# Reading a nanobody interface on the ribosomal protein eS24

The target is the small ribosomal subunit protein eS24 from a DPANN group archaeon, possibly one domain of it. The binder is a nanobody, a single antibody domain that reaches its target mainly through three loops, CDR1 to CDR3. Residues are numbered sequentially along each chain as shown.

Target, eS24: MTKLDIEITKQEENKLFGRREISGEISHFGSPTPKRVDLREILAAKLNTDKSLVSIRTIHSTFGGKTKFVAMVYDSQEMLSKFEPKFVVKRHPAEVKTEVATEEVKAE

Starting binder: QVQLQESGGGLVQPGGSLRLSCAASGDISSIEDVGWYRQSPGKQRELVATILLRLNGVHVYSVKGRFTISRENAKNAWYLQMNSLKPEDTGVYYCHARLRGYRFSWGQGTQVTVSS

Modelled complex:
């Protein structure tokens, strides 16, 4: 089984943009660096929030099986849509729509 | 419509161990992730450990080295083994399931108190 540890190393609230600005680290010894889609899910679980409100800004691996990340976690979809740069948003959305479409086909 | 029931909480001395259990019933096939959260006095509910079934069962921990999550597929149950308990582990522990369609189910919570 793949095992990961997640730690939030810095968290700041930005009330102007309605978001939390998160820095953190994944320890993933023996496993590949988490993909952006996977890290989004992991961070949503860590913060007990909807992954649609989580935007991953940066991901970079360091030695020792660790990956550092920076993310923005919004209060609402409206705030994310308003303030998150569109090039960052383009990196995140496809997996949710693909999953829903797959579910519909299987129900046939 | 998934119902979750915790058991195994209680009072324990520092350095001790507890094993929490969560039993699930209802629409089991809708479960995508399972886990444990806790709420300490004066703090928000926080992740302890989860198994992300959607990510090939990856185990994710927020408490380093002392807790182990496990799952029994045949019983629709998952567990949290808590070792080397410290007073800061005191709180209400909730089992949690993420369901298809971004829905969640929570247990009622079980109290864990670590005190001499």
């Amino acid at each position: 089984m793949t095992k990961l540890d997640i730690e939030i190393t810095k968290q700041e609230e930005n009330k102007l943009f309605g978001r939390r600005e998160i820095s953190g680290e994944i320890s993933h010894f023996g496993s590949p660096t988490p993909k952006r889609v996977d890290l989004r899910e992991i961070l949503a679980a860590k913060l007990n929030t909807d992954k649609s409100l989580v935007s991953i800004r940066t991901i970079h691996s360091t030695f020792g099986g660790k990956t550092k990340f920076v993310a923005m976690v919004y209060d609402s979809q409206e705030m994310l849509s308003k303030f998150e740069p569109k090039f960052v948003v383009k990196r995140h959305p496809a997996e949710v729509k693909t999953e829903v479409a797959t579910e519909e086909v299987k129900a046939e | 419509q998934v119902q979750l029931q915790e058991s195994g909480g209680g009072l324990v001395q520092p350095g001790g161990s507890l094993r929490l259990s969560c039993a699930a019933s209802g629409d089991i096939s809708s479960i995508e992730d399972v886990g444990w959260y806790r709420q300490s006095p004066g703090k928000q509910r926080e992740l302890v450990a989860t198994i992300l079934l959607r990510l090939n069962g990856v185990h994710v921990y927020s408490v380093k080295g002392r807790f182990t999550i496990s799952r029994e597929n045949a019983k629709n149950a998952w567990y949290l083994q808590m070792n080397s308990l410290k007073p800061e582990d005191t709180g209400v522990y909730y089992c949690h399931a993420r369901l298809r369609g971004y829905r969640f189910s929570w247990g009622q919570g079980t109290q864990v108190t670590v005190s001499s």

Every structure and every effect below is computed rather than measured: plausible, but not verified at the bench.

## The site

The binder sits across three neighboring parts of the target: the N-terminal strand (T2 to E7), a helix running from V37 to K46, and the loop N48 to D50 with K51 just beyond. The site mixes acidic residues (D38, E41, D50), basic ones (K3, K46, K51) and oily patches (L4, I42).

In the starting design, the framework supplies much of the grip. Binder Y37 hydrogen-bonds through its side chain to the backbone of target A45, the backbone of binder Y61 pairs with target L4 and I6, and binder K64 forms a salt bridge with target E7. In CDR2, L52 rests against target I42, L55 against D38, and V58 against T2 and L4, while R54 forms a salt bridge with E41. The backbone of H59 pairs with target T2 and L4. In CDR3, R98 also bridges to E41, and Y102 lies against K51.

## CDR2 along the N-terminal strand

The first variant is R54K+G57E+V58L. Predicted affinity rises, and all three swaps carry forward into the running best. L58 now reaches target K3 and I42 as well as T2 and L4. K54 gives up the salt bridge with target E41 and forms one with E95, still close to the like-charged K51. E57 makes only slight contact with T2. The larger oily side chain at 58 may help by covering more of the strand, but the three swaps are not separated.

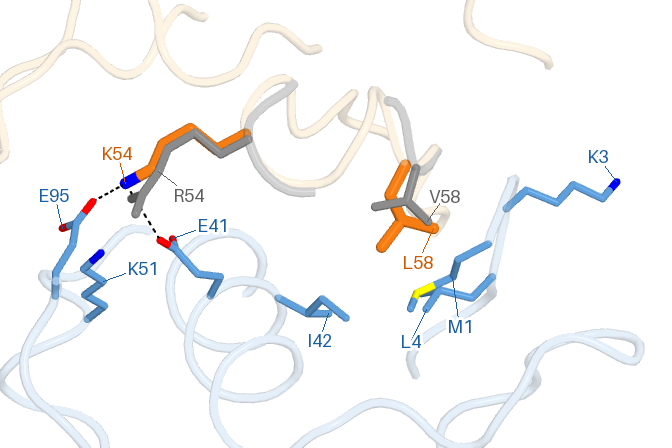
Close-up of V58L and R54K, old side chains gray, new ones orange and target residues blue, including T2's neighbors K3 and L4, and I42, E41, K51 and E95. Dashes in these pictures mark polar contacts in a single prediction; the text follows the consensus of the predictions, so the two can differ.

The next variant is L53V+G101Y, one swap in CDR2 and one in CDR3. It is predicted to be strongly damaging, and the running best stays. Neither L53 nor G101 has a steady target contact beforehand, and the model finds no reliable bound arrangement afterward. The contacts therefore do not explain the fall.

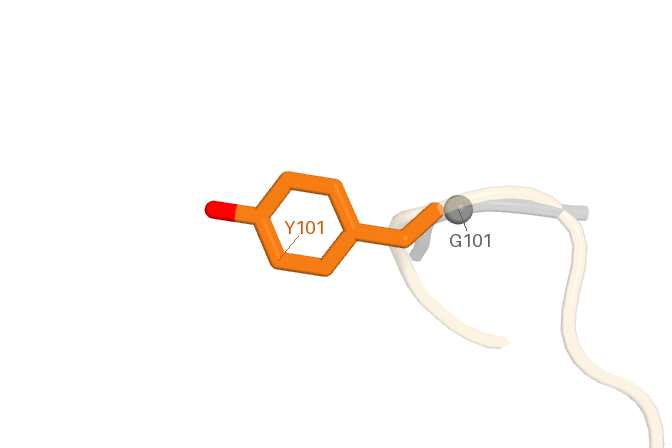
Close-up of G101Y, laid onto the earlier design's pose, with no target residue close enough to be drawn.

D33S+L55P+H59Y+H96S touches all three loops. Predicted affinity falls far below the running best, which is kept. S33 gains a hydrogen bond to target E41, but P55 loses L55's contact with D38, and S96 loses H96's hydrogen bond to N48. Y59 still lies against T2 and L4, without the backbone pairing that H59 has there. The whole binder also sits differently, so no single swap can be blamed.

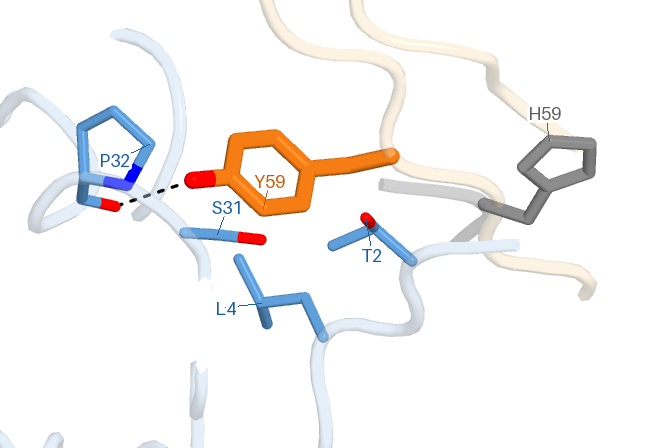
Close-up of H59Y, with the old binder laid onto the new pose, near target T2, L4, S31 and P32.

L58I+Y102N returns to position 58 and adds a CDR3 swap. Predicted affinity falls, and neither swap is kept. I58 holds target T2 and L4 but loses K3 and I42. N102 gains a hydrogen bond to D50 while giving up Y102's contact with T49. Isoleucine is as oily as leucine but shaped differently, which may explain the smaller coverage at 58; the pairing leaves the blame unsettled.

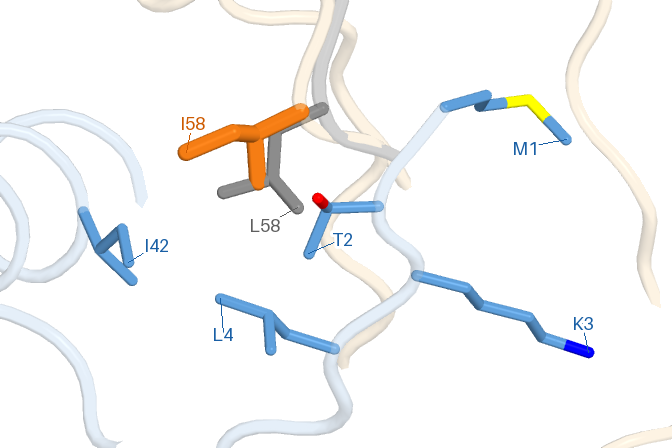
Close-up of L58I, with target M1, T2, K3, L4 and I42 drawn.

## CDR3 over the N48 to D50 loop

In E57Y+R98S, one swap is in CDR2 and the other in CDR3. The pair is predicted to be severely damaging, so the running best is unchanged. Before the swaps, E57 grazes target T2, and the side chain of R98 hydrogen-bonds to the backbone of T49. Afterward no trustworthy pose remains to be read. Serine is much shorter than arginine and uncharged, so it may fail to replace that hydrogen bond, though E57Y could also contribute.

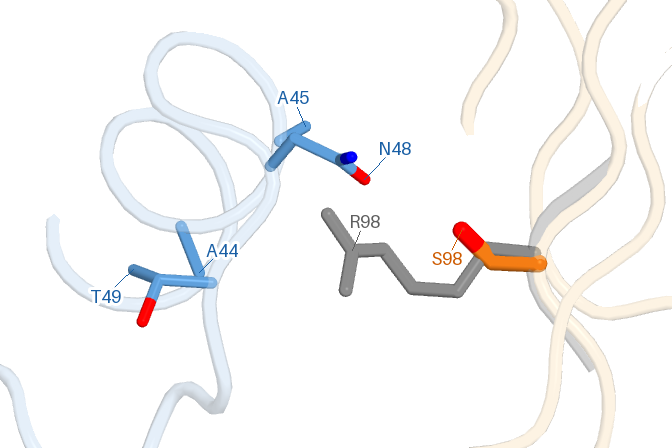
Close-up of R98S, laid onto the earlier design's pose, near target A44, A45, N48 and T49.

Y102F+F104R changes two nearby CDR3 positions. It is predicted to be tolerated, leaving affinity about level, and the running best is not replaced. F102 loses Y102's contacts with target T49 and D50. R104, where F104 had only grazed N48, hydrogen-bonds to the backbone of T49 and forms a salt bridge with D50. Elsewhere, V60 loses I6 and H96 loses its hydrogen bond to N48. These gains and losses may roughly cancel.

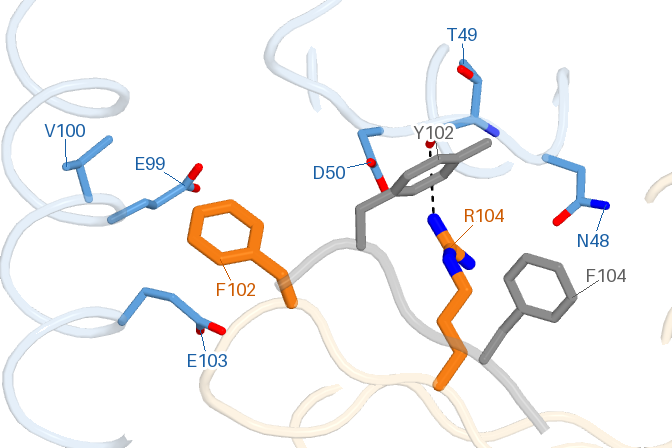
Close-up of Y102F and F104R, with target N48, T49, D50, E99, V100 and E103 drawn.

L52R+R98L+Y102R comes next. Predicted affinity falls steeply, and none of the three is kept. The swaps replace oily L52, which sits against target I42, R98, which hydrogen-bonds to the T49 backbone, and Y102, which touches T49 and D50. The model no longer offers a dependable pose. A charged arginine is probably a poor match for the oily I42, but the swaps come together and the new contacts are unknown.

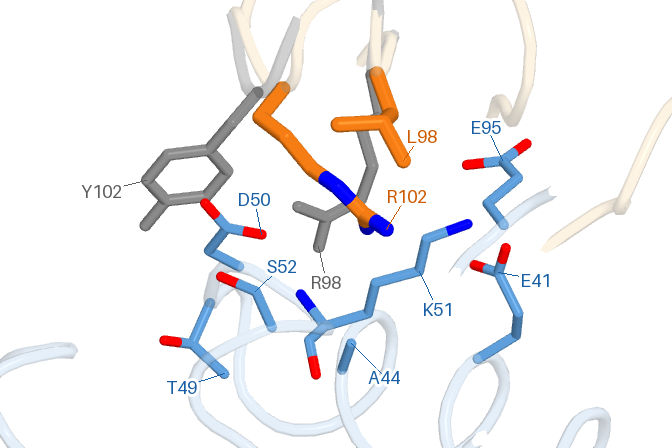
Close-up of Y102R and R98L, laid onto the earlier design's pose, near target E41, T49, D50, K51 and E95.

L55K+R98T joins a CDR2 swap to another test of R98. It is predicted to be highly damaging, and both swaps are dropped. L55 had leaned on target D38, and R98 had held the T49 backbone. Again the binding arrangement becomes uncertain. Threonine is shorter than arginine and lacks its charge, so losing R98's contact is a plausible cause, with K55 not excluded.

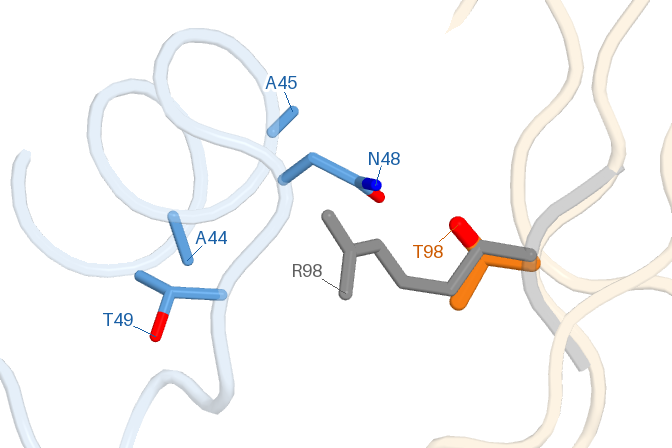
Close-up of R98T, laid onto the earlier design's pose, near target A44, A45, N48 and T49.

## The acidic helix face and D50

D33N+L55R+G101Y+Y102N spans the three loops. Predicted affinity rises, and all four swaps carry forward. R55 replaces L55's contact with target D38 by salt bridges to D38 and E41, and also touches V37, although it lies near the like-charged K51. N102 hydrogen-bonds to D50 in place of Y102's broader contact with T49 and D50. N33 only brushes E41, and Y101 has no steady contact. A positive side chain beside two acidic ones is a reasonable explanation, but the gain belongs to the set.

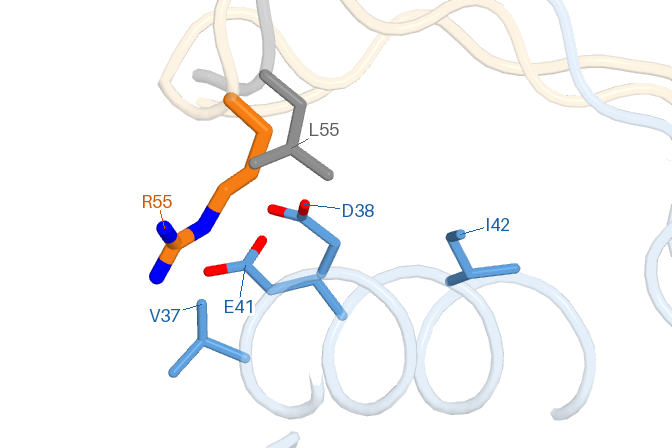
Close-up of L55R, with target V37, D38, E41 and I42 drawn.

L58N+N102F alters both ends of the interface. The result is a large predicted loss, and the running best stands. L58 had covered target T2, L4 and I42, while N102 had hydrogen-bonded to D50. No reliable pose follows. Polar asparagine suits the oily L4 and I42 poorly, and phenylalanine's side chain cannot hydrogen-bond to D50; either change may matter.

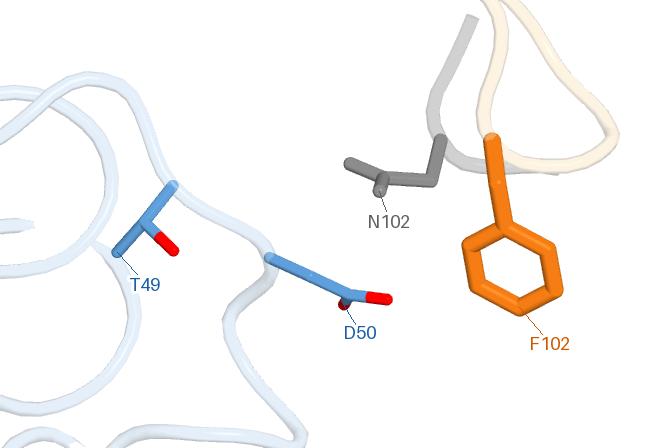
Close-up of N102F, laid onto the earlier design's pose, near target T49 and D50.

R55L+E57Q+H59D+N102H is predicted to be very damaging, and nothing is carried forward. L55 still touches target D38 and E41 but cannot form R55's salt bridges. D59 keeps the backbone pairing with T2 and L4, H102 keeps its hydrogen bond to D50, and Q57 grazes T2 as E57 did. The binder shifts as a whole. The lost charge pairing at 55 is the clearest change, though not an isolated one.

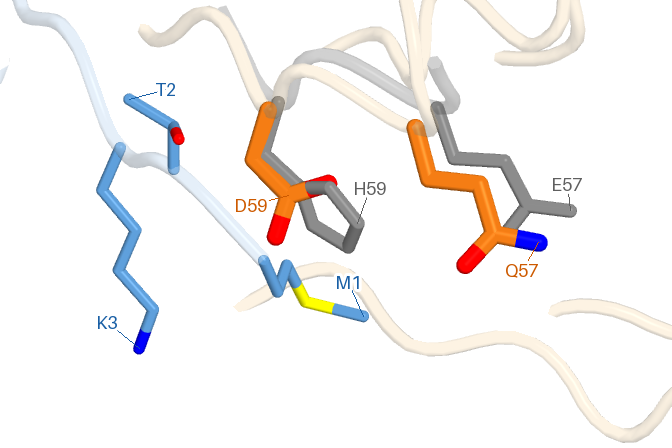
Close-up of H59D and E57Q, with target M1, T2 and K3 drawn.

## N48 and its surroundings

V34M+F104Q pairs a CDR1 swap with one in CDR3. The variant is predicted to be advantageous, and both swaps enter the running best. Q104 gains a hydrogen bond to target N48, where F104 had no steady contact. M34 touches nothing on the target, just as V34 did not. R55 also no longer sits close to K51. A polar side chain facing polar N48 is a sensible reading, but the effect of M34 remains unknown.

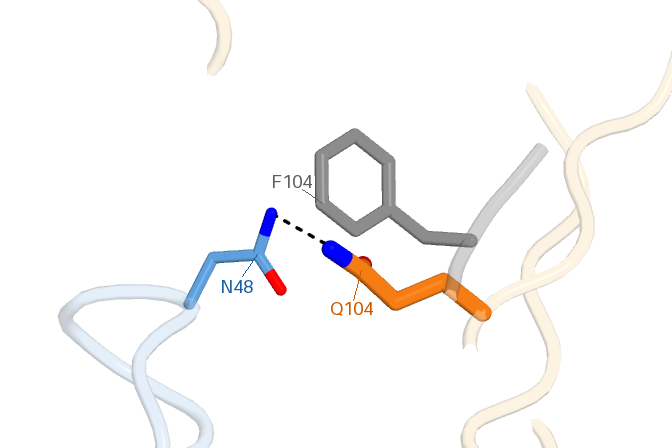
Close-up of F104Q, with target N48 drawn.

L52D+R55N+E57Q concentrates on CDR2. Predicted affinity drops sharply, and the running best is retained. D52 trades L52's contacts with target E41 and I42 for a salt bridge with K46. N55 only grazes K3 and L4, whereas R55 had bridged to D38. Q57 gains backbone pairing with L4 and I6, but in a different pose. Gaining one charge pair evidently does not make up for the rest of the change in this model.

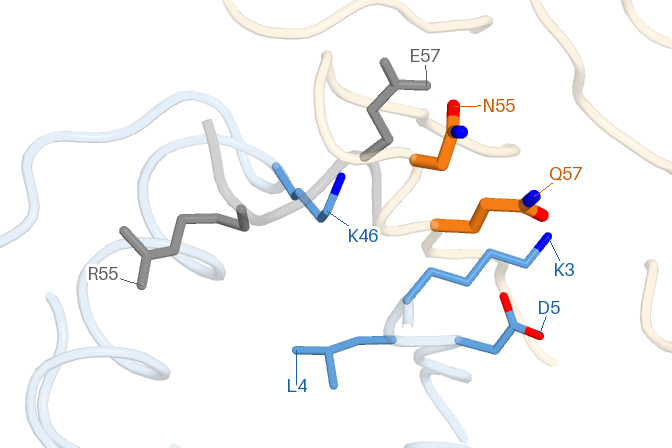
Close-up of R55N and E57Q, with the old binder laid onto the new pose, near target K3, L4, D5 and K46.

E32K+R98P+Q104S is predicted to be profoundly damaging, and all three swaps are left behind. E32 has no steady target contact beforehand, while R98 and Q104 both hydrogen-bond to target N48. The variant yields no pose that can be trusted. Proline's side chain cannot hydrogen-bond, so P98 may remove one of these links; the other swaps cloud the picture.

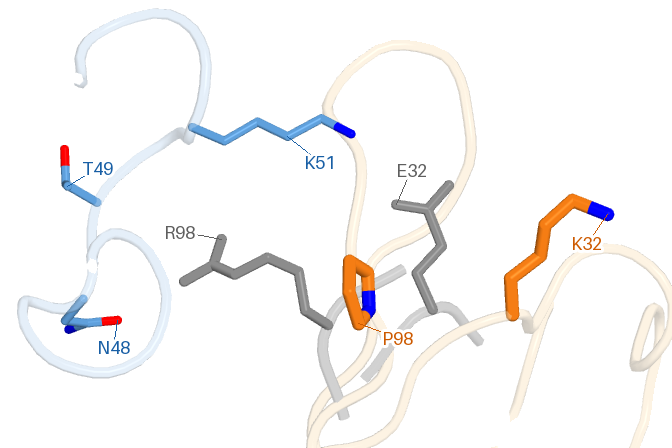
Close-up of R98P and E32K, with target N48, T49 and K51 drawn.

## The oily middle of the interface

With N56P+L58I+Q104N, predicted affinity falls, and the running best stays in place. I58 keeps target L4 but loses T2 and I42, and N104 loses the hydrogen bond to N48. N56 and P56 both lack steady contacts. Asparagine is shorter than glutamine, which may be why N104 misses N48. New backbone pairing between E57 and T2 does not offset the overall loss.

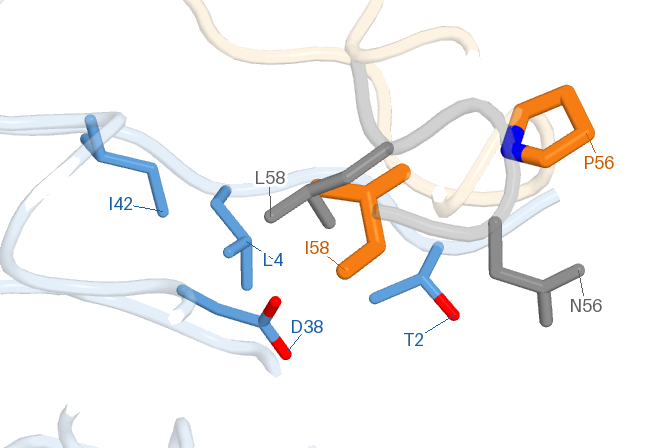
Close-up of L58I and N56P, with target T2, L4, D38 and I42 drawn.

L52N+L58Y+H59Q+Q104D replaces several contact residues at once. It is predicted to be extremely damaging, and none is adopted. L52 had covered target E41 and I42, L58 had covered T2, L4 and I42, H59 had paired with the strand, and Q104 had held N48. The modelled pose is unreliable. Swapping oily L52 for polar asparagine is one likely cost among several.

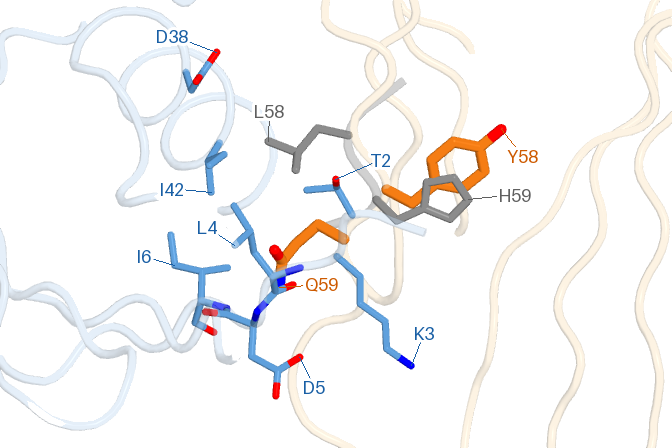
Close-up of L58Y and H59Q, laid onto the earlier design's pose, near target T2, K3, L4, D38 and I42.

E32P+L52V+R98K+N102A brings a large predicted fall, so the running best is kept. V52 is oily but smaller than leucine, K98 keeps arginine's positive charge, and A102 cannot make N102's side-chain hydrogen bond to target D50. No firm pose emerges to show which loss matters most.

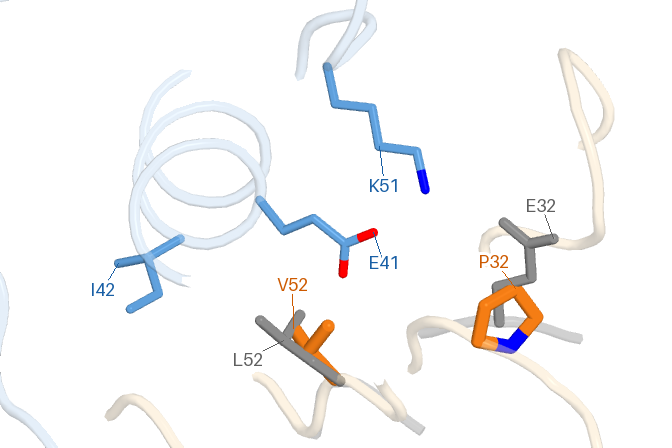
Close-up of L52V and E32P, laid onto the earlier design's pose, near target E41, I42 and K51.

T50Y+L52K+Q104L is likewise predicted to be heavily damaging, and no swap is carried forward. Y50 settles against target A45, and K52 forms a salt bridge with D38. Against that, K52 loses L52's contacts with E41 and I42, L104 loses Q104's hydrogen bond to N48, and R98 loses its own. Oily leucine cannot replace glutamine's hydrogen bond, which may be part of the cost.

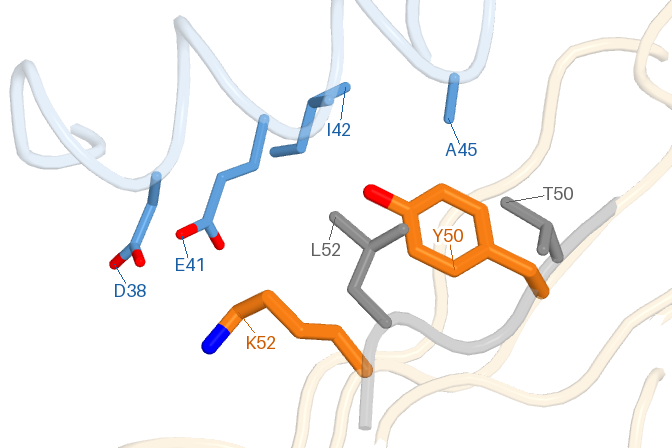
Close-up of L52K and T50Y, with target D38, E41, I42 and A45 drawn.

The overall best is therefore the design carrying D33N, V34M, R54K, L55R, G57E, V58L, G101Y, Y102N and F104Q. Its predicted affinity is far above that of the starting binder, and its modelled interface is confident.

Final binder: QVQLQESGGGLVQPGGSLRLSCAASGDISSIENMGWYRQSPGKQRELVATILLKRNELHVYSVKGRFTISRENAKNAWYLQMNSLKPEDTGVYYCHARLRYNRQSWGQGTQVTVSS

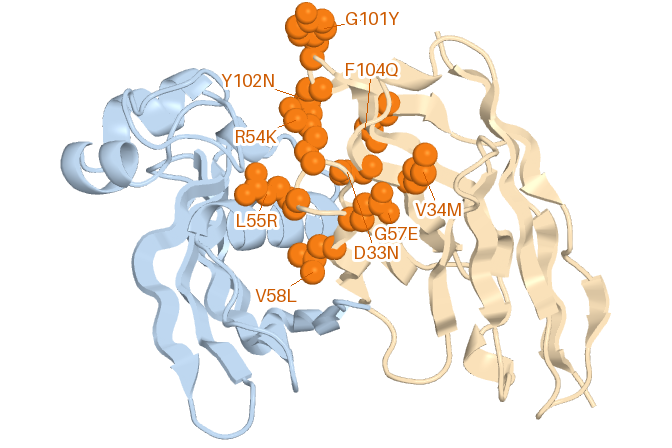
The whole final complex, with the target pale blue, the binder pale orange and the side chains that differ from the start shown as orange spheres.

## What this target wants from a binder

For the oily patch, the predictions favor leucine at 52 and 58. Leucine at 58 covers target T2, L4 and I42; isoleucine there appears only in variants that fall, and asparagine and tyrosine only in variants that fall far. At 52, charged, polar and smaller oily replacements all sit in strongly damaging sets, though never alone.

For the acidic helix face, they favor arginine at 55, near D38 and E41. Lysine there also fails, but alongside R98T, so positive charge alone is not shown to suffice.

For the N48 to D50 loop, they favor arginine at 98, asparagine at 102 and glutamine at 104. Every replacement of R98 falls far, even lysine, always with other swaps. Position 102 is less clear: asparagine appears in both rising and falling sets, and histidine keeps the D50 contacts in a set that fails.

Along the strand, keeping H59 and the framework pairing at Y61 is the cautious choice. The parts played by N33, M34, K54, E57 and Y101 remain unresolved. Above all, the predictions advise against disturbing several contact residues together, or trading oily cover for a lone new charge pair.